The target is a glutaredoxin domain-containing protein from Caenorhabditis elegans.

Target sequence: MGGVTSKVNVDVVQEQVKKDPVVMYTKTSCTFCNRAKDLFSDVRVAYKEVNLDTLKASQPDDYLGIVNGLVYTTRQTSVPQIFVCGRFIGGYTELDALRNSGHLFEAIAQCTGENSPKE

Starting minibinder: PDDDEEILQDFEEDDEDMDEEIQQEIQQQQQQQNNNKRLSRRLRRLLKKKKKRKRLKQRYIRKLLRLMQRQKL

A model of the two together, with the target as the first chain:
Amino acid sequence: MGGVTSKVNVDVVQEQVKKDPVVMYTKTSCTFCNRAKDLFSDVRVAYKEVNLDTLKASQPDDYLGIVNGLVYTTRQTSVPQIFVCGRFIGGYTELDALRNSGHLFEAIAQCTGENSPKE
Amino acid sequence: PDDDEEILQDFEEDDEDMDEEIQQEIQQQQQQQNNNKRLSRRLRRLLKKKKKRKRLKQRYIRKLLRLMQRQKL
């Protein structure tokens, strides 16, 4: 694999964030990622984790294009990056605000079609 | 190393972690009646690091905009 990895795979990111009601991009040594996971555990919300360090190790040819597509989409270069129903809501601070305002489950329900927990 | 890899290696701690560290340092200096020039230098170093990260982030985003323009064409 000797090719240049300057591709920006926006479509791959768009498809990935729509497959689950909640998708979170993380890195392994990330304090606010862990706080976001604790928040989701506390409120019993299932989420799809995309760990960027794991992605780099397992899919080295796709890694740069996916990360570039993520930053292009969100304009953020840090983790966590959290999507609800395919919409970027921000990082931990924005997630915490959404939980505290009482609108987190309403946001998730937009793509589940029901008010019941997804698991 | 090429420029894309160098920029992506700057995916370090969350910006919120850095802001929190800066606020803790300011509070410590206020409580200790800071006559210690060492503490002032630490605060200045943290602020310079934040400014550098902001510039690198802006440069990376501009590069992505140029790369995306090439892909669409």

Every structure here, and every gain, loss or tie in binding, is computed rather than measured.

What does E20L+Y60F+L64Y do to the starting binder? Its E20 forms a salt bridge with target R35, Y60 hydrogen-bonds to target N68, and L64 rests on target N68, V71 and Y72.

Result: Predicted binding is weaker, with no reliable pose. Lost polar bonds or crowding at position 64 could be responsible. The starting design remains the current lead.

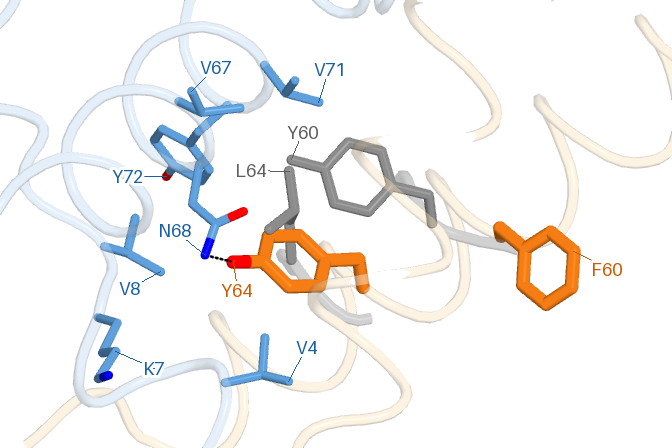
Y60F and L64Y near target N68, V71 and Y72, with old side chains gray, new ones orange and target residues blue. Throughout, dashed lines are the polar contacts of just the one model drawn; the discussion ignores those that don't recur across predictions.

How about E12A+E20Y? Binder E12 has no lasting contact, and E20 again gives up target R35.

Result: The mutant is predicted to bind more tightly and becomes the current lead. A12 lies against target K27, while Y20 finds no stable partner. The R35 salt bridge appears dispensable.

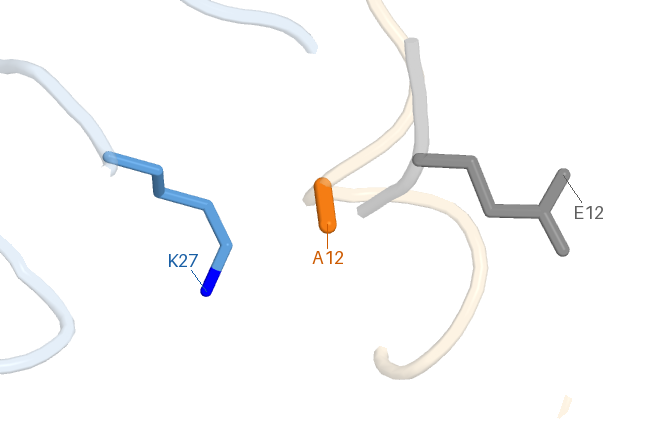
E12A beside target K27.

What follows from D4E+D17Q+R53Y? Binder D4 touches target V4, D17 grazes target T31 and F32, and R53 has no regular partner.

Result: Predicted binding tightens, and all three mutations are kept. Q17 settles on target F32, and binder F11 gains target K27, S78 and V79. A neutral amide may suit the aromatic F32 better than a charge does.

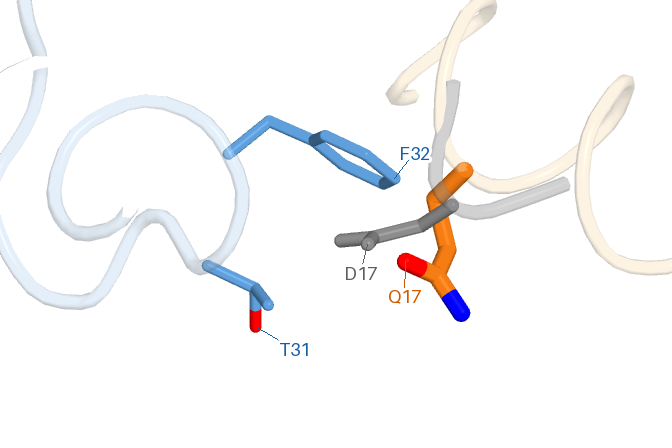
D17Q with target T31 and F32.

Can two aspartates turn hydrophobic, in D3I+D10L? Binder D3 makes no steady contact, while D10 has a salt bridge to target K56 and a backbone hydrogen bond to target K27.

Result: This mutant is expected to bind more tightly and takes over. The pose shifts, placing L10 on target T77 and binder I7 on target V67, with I3 brushing target N68. Nonpolar packing seems to outweigh the lost bonds.

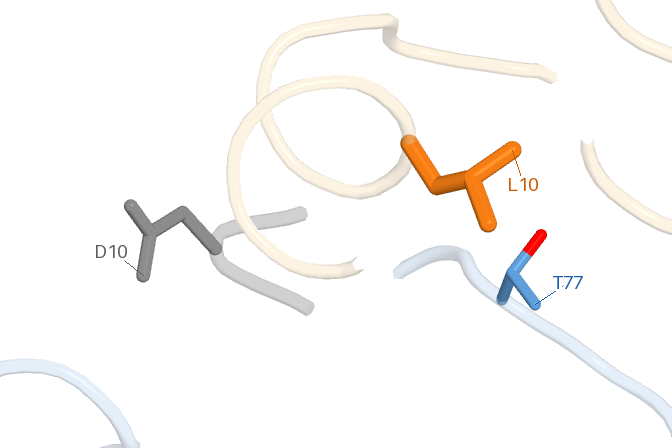
D10L near target T77, with the old binder laid onto the new pose.

What happens with F11L+D14Q+I61F? Binder F11 fills a patch including target K27, L52, V67 and V79. D14 skims target T31, F32 and V79, and I61 leans on target R75.

Result: The mutant is predicted to bind more weakly and is dropped. F61 adds target V71 and T77, and Q14 meets target C30, but L11 keeps only target T77 and S78. Binder I7 and L10 also lose contacts, so the first helix may sit less snugly.

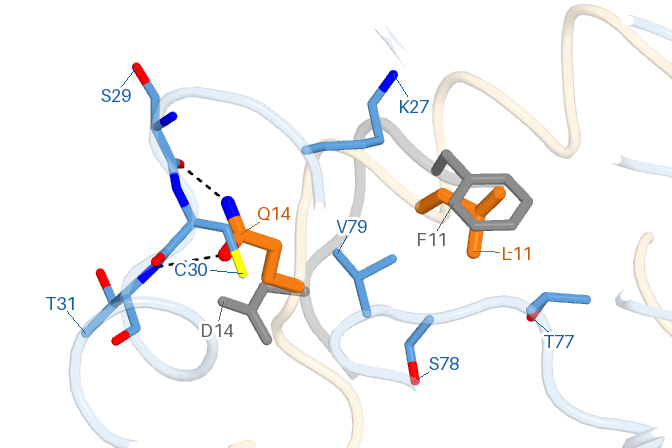
F11L and D14Q among target K27, C30, T77 and S78.

What about L10D+F11H+E16R? Binder L10 touches target T77, and F11 occupies its largely nonpolar patch. E16 lies on target F32 and hydrogen-bonds to T93 and the backbone of Y92 and T93, close to the like-charged E94.

Result: Predicted binding is far weaker, and no dependable pose emerges. Arginine might complement target E94, but it cannot accept backbone hydrogen bonds as glutamate does. The polar replacements at 10 and 11 may hurt too.

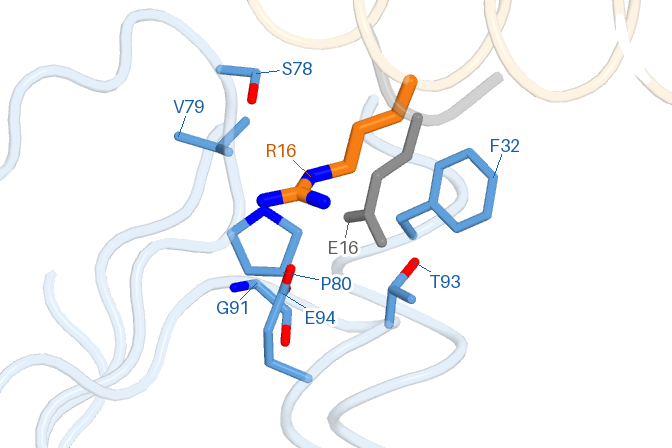
E16R near target F32, T93 and E94.

How does D14Q+K57E fare? Binder D14 lightly touches target T31, F32 and V79, and K57 hydrogen-bonds to the backbone of target R75.

Result: The pair is predicted to bind far more weakly, with no trustworthy pose. Glutamate cannot donate lysine's hydrogen bond, but the damage cannot be assigned to either mutation.

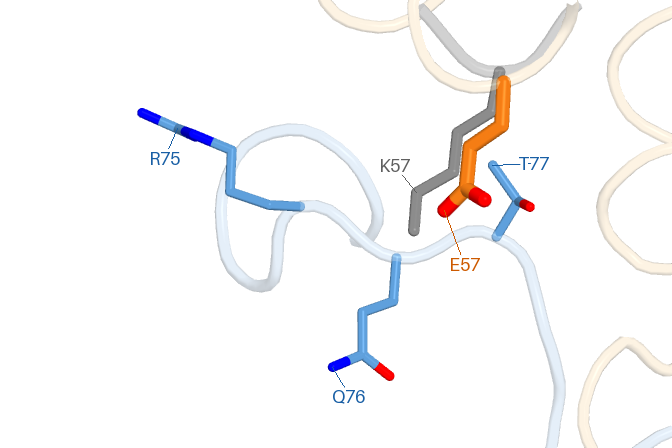
K57E beside target R75, Q76 and T77.

Does isoleucine suit the sites in E16I+M68I? Binder E16 bonds to target Y92 and T93, and M68 nestles against target V8, V10 and Y72.

Result: Modelled binding weakens sharply and the pose becomes uncertain. Isoleucine cannot replace glutamate's hydrogen bonds, and its branching may fit poorly at 68. The current lead stands.

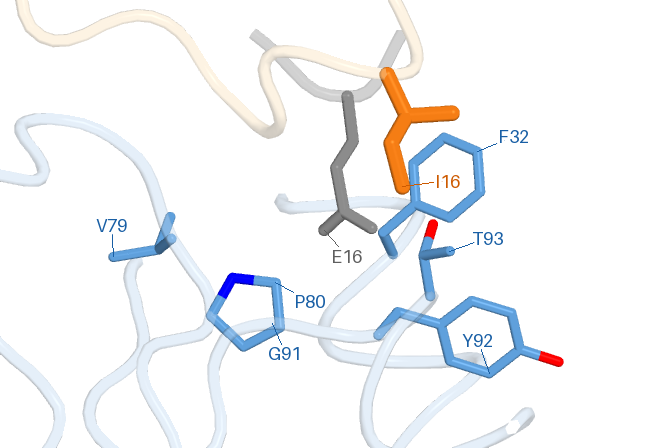
E16I near target F32, Y92 and T93.

What comes of E6L+K51R+R70Q, where none of the old binder residues consistently touches the target?

Result: Binding is predicted to be tighter, so all three are carried forward. The new residues make no steady contacts either, leaving the gain unexplained.

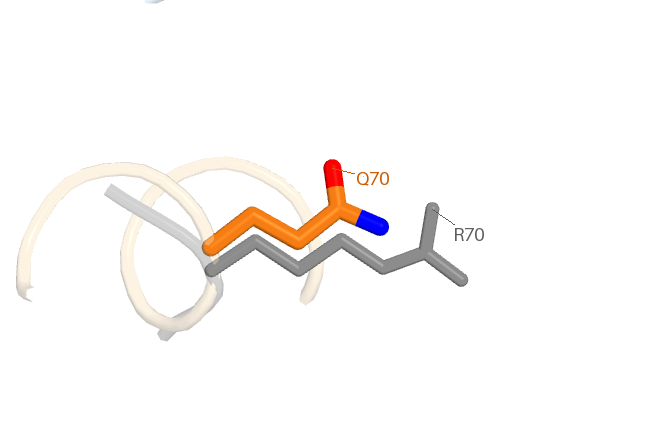
R70Q, with no target residue close enough to draw.

What if F11L and I61F return, as F11L+M18I+I61F? Binder F11 touches target K27, L52, V67, V71 and T77, I61 touches target R75, and M18 has no partner.

Result: This combination is predicted to bind more tightly and is the new current lead. L11 makes only light contacts and I18 no steady ones, but F61 adds target V71 and binder I7 gains target T77. The ring at 61 may help, although the earlier loss with F11L and I61F suggests that context matters.

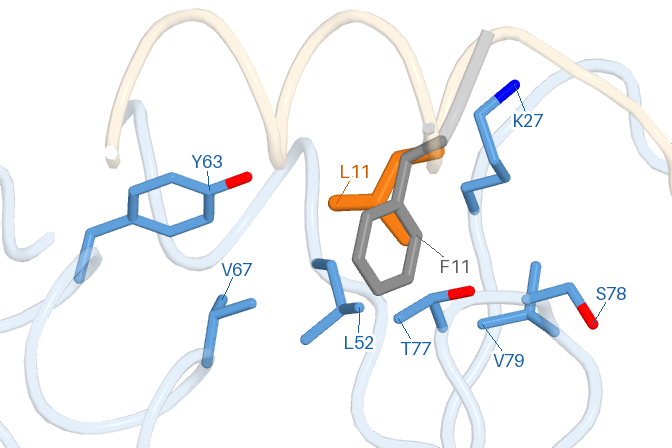
F11L among target K27, L52, Y63 and V67.

Can the aromatic ring move along the helix, through F61A+L64F? Binder F61 covers target V71 and R75, and binder L64 meets target V8, N68, V71 and Y72.

Result: The prediction is for much weaker binding. A61 loses its contacts, F64 misses target V71, and binder L65 and M68 lose target Y72 and V8, respectively. Alanine probably leaves a gap that the relocated ring cannot fill.

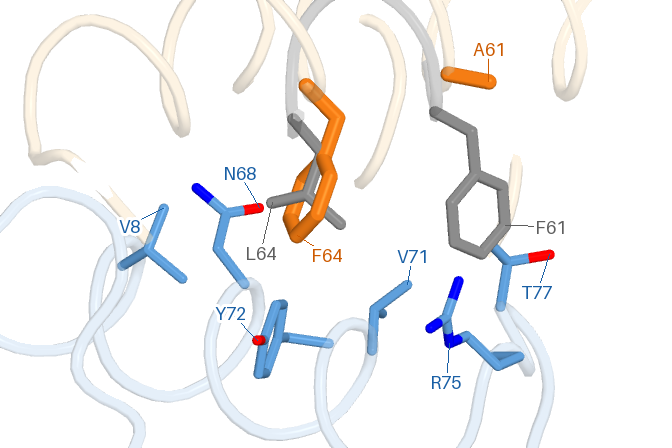
L64F and F61A facing target V8, V71, Y72 and R75.

What is the effect of E4R+L8T+M68L? Binder E4 rests on target L64, L8 grazes target K56 and Y63, and M68 touches target V8 and Y72.

Result: Predicted binding is about the same, so the current lead stays. R4 and L68 keep their predecessors' partners, which may explain the tie, while T8 has none.

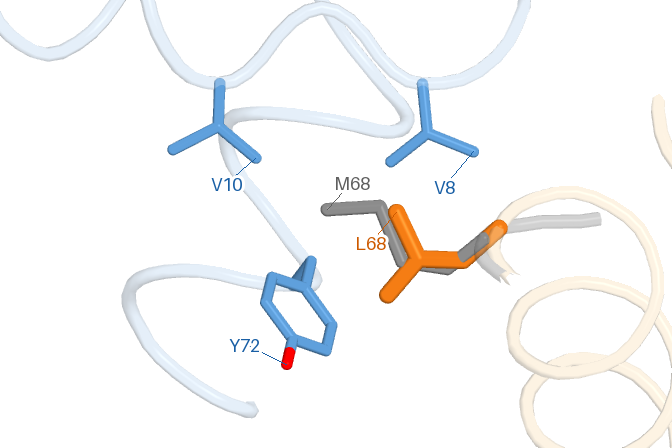
M68L with target V8, V10 and Y72.

How does the binder take to L8D+K54L+K57E? Its L8 skims target K56 and Y63, K54 has no partner, and K57 bonds to the target R75 backbone and touches T77.

Result: The mutant is predicted to bind more tightly and becomes the current lead. D8 and binder E4 form salt bridges with target K56, D8 hydrogen-bonds to target Y63, and E57 to target T77. L54 makes no steady contact. The charge pairing plausibly helps, and K57E is evidently acceptable in this setting.

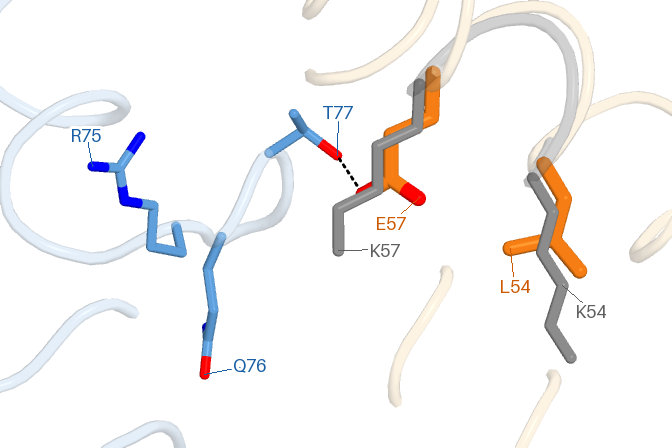
K57E and K54L near target R75, Q76 and T77.

What does D8L+L11T+Y60W bring? Binder D8 bonds to target K56 and Y63, L11 touches target K27 and L52, and Y60 lies on target V71 and T77 while bonding to N68.

Result: Computed binding is far weaker. W60 keeps tyrosine's partners and adds target V67, but L8 loses both bonds and T11 only brushes target T77. Those losses in the first helix are the likelier cause.

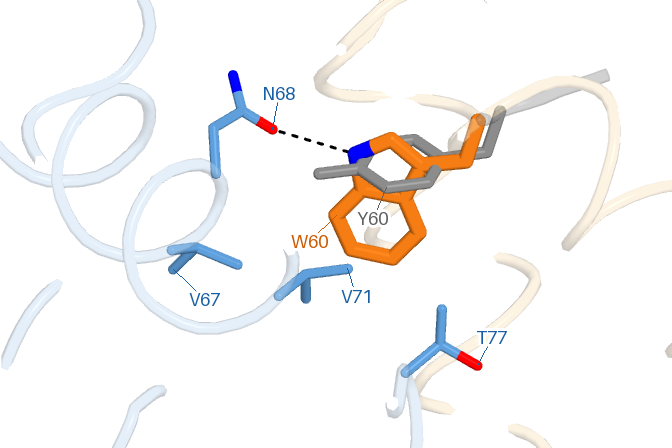
Y60W against target V67, N68, V71 and T77.

What about D14Q+E57Q+Q58R? Binder D14 hydrogen-bonds to target T31, E57 to target T77, and Q58 has no partner.

Result: Predicted binding is essentially unchanged, and the mutations are not kept. Q14 retains target T31 and adds the S29 backbone, while Q57 still bonds to target T77. Hydrogen bonding seems to matter more than charge here.

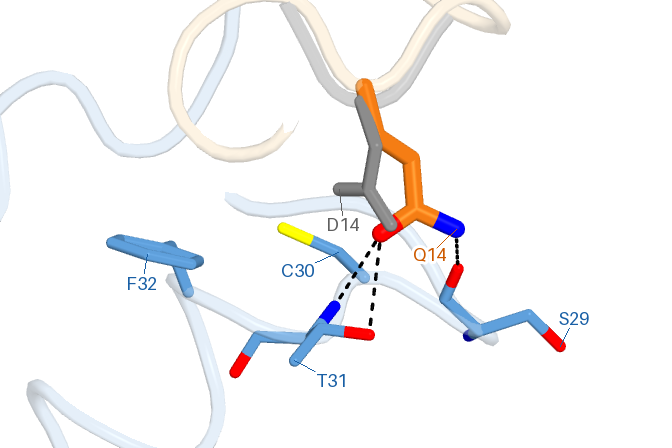
D14Q beside target S29, C30 and T31.

What happens with the more polar L11H+F61N? Binder L11 sits on target K27 and L52, and F61 on target V71, R75 and T77.

Result: The mutant is predicted to bind far more weakly and has no credible pose. Both sites probably depend on nonpolar packing.

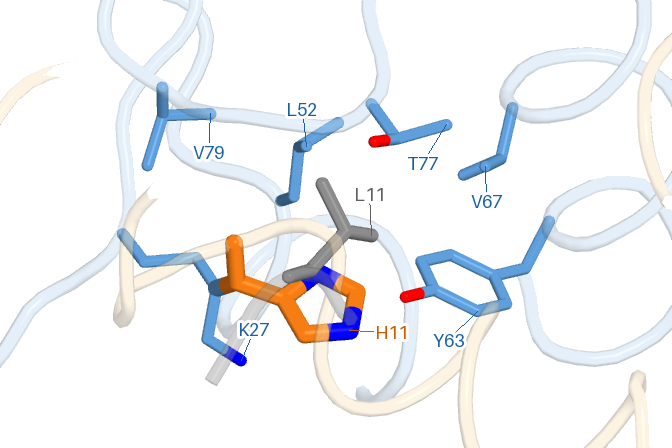
L11H near target K27, L52 and V67.

And L11S+F61H+L67F? The binder's L11 and F61 start from those same contacts, while its L67 touches target K7.

Result: Predicted binding again falls steeply. F67 spreads over target S6, K7 and V8, but S11 merely grazes target K27. H61 bonds to the target R75 backbone yet loses V71 and T77. Gains at the edge apparently cannot repay lost central packing.

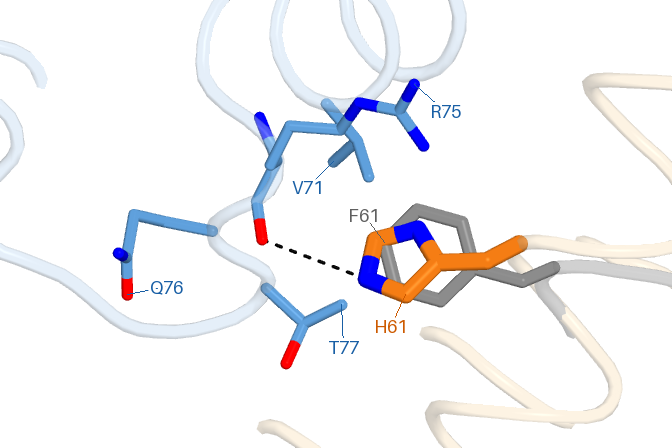
F61H with target V71, R75 and T77.

How does D8P+L65Y compare? Binder D8 bonds to target K56 and Y63, and L65 rests on target Y72.

Result: Weaker binding is predicted. Y65 adds a hydrogen bond to target R75, but P8 has no partner and binder E4 loses target K56. Proline removes the acid and may distort the helix.

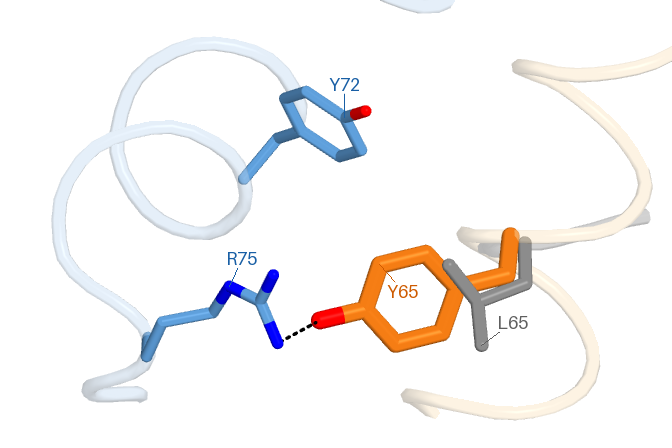
L65Y near target Y72 and R75.

What results from D14L+E57T+F61E? Binder D14 bonds to target T31, E57 bonds to target T77, and F61 covers target V71, R75 and T77.

Result: The mutant is predicted to bind far more weakly, without a reliable pose. Leucine offers no side-chain hydrogen bond, threonine may be too short, and glutamate puts a charge beside target V71. Any of these could contribute.

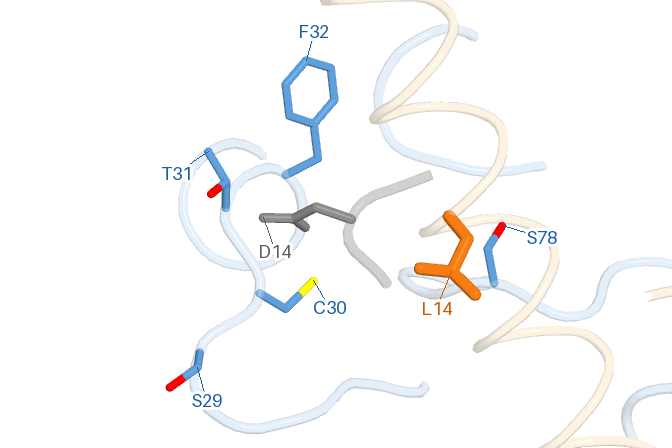
D14L near target S29, T31 and F32, with the mutant laid onto the earlier design's pose.

The best design overall is the current lead produced by L8D+K54L+K57E. It is predicted to bind far more tightly than the start, with a confidently modelled interface.

Final sequence: PDIEELIDQLLAEDDEQIDYEIQQEIQQQQQQQNNNKRLSRRLRRLLKKKRKYLRLEQRYFRKLLRLMQQQKL

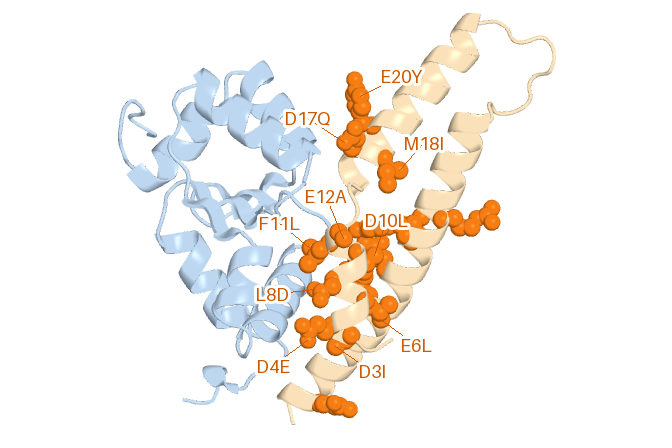
The final complex, with the target pale blue, the binder pale orange and side chains that differ from the start shown as orange spheres.

For this target, the predictions favor a hydrophobic center bordered by polar bonds, though mutations always came in groups and individual roles are inferred. In the binder's first helix, I7 and L10 cover target V67 and T77, and position 11 suits leucine or phenylalanine against target K27 and L52. In its third helix, Y60, F61, L64, L65 and methionine or leucine at 68 cover target V8, V71, Y72, R75 and T77.

Around that center, the predictions favor binder acids at 4 and 8 facing target K56, and a hydrogen-bonding side chain at 14 for target T31. They also favor binder E16 for target Y92 and T93, Q17 on target F32, and glutamate or glutamine at 57 for target T77. They argue against small or polar residues at binder positions 11 and 61, aromatic rings at 64, replacing E16, and giving up D8 once it pairs with target K56.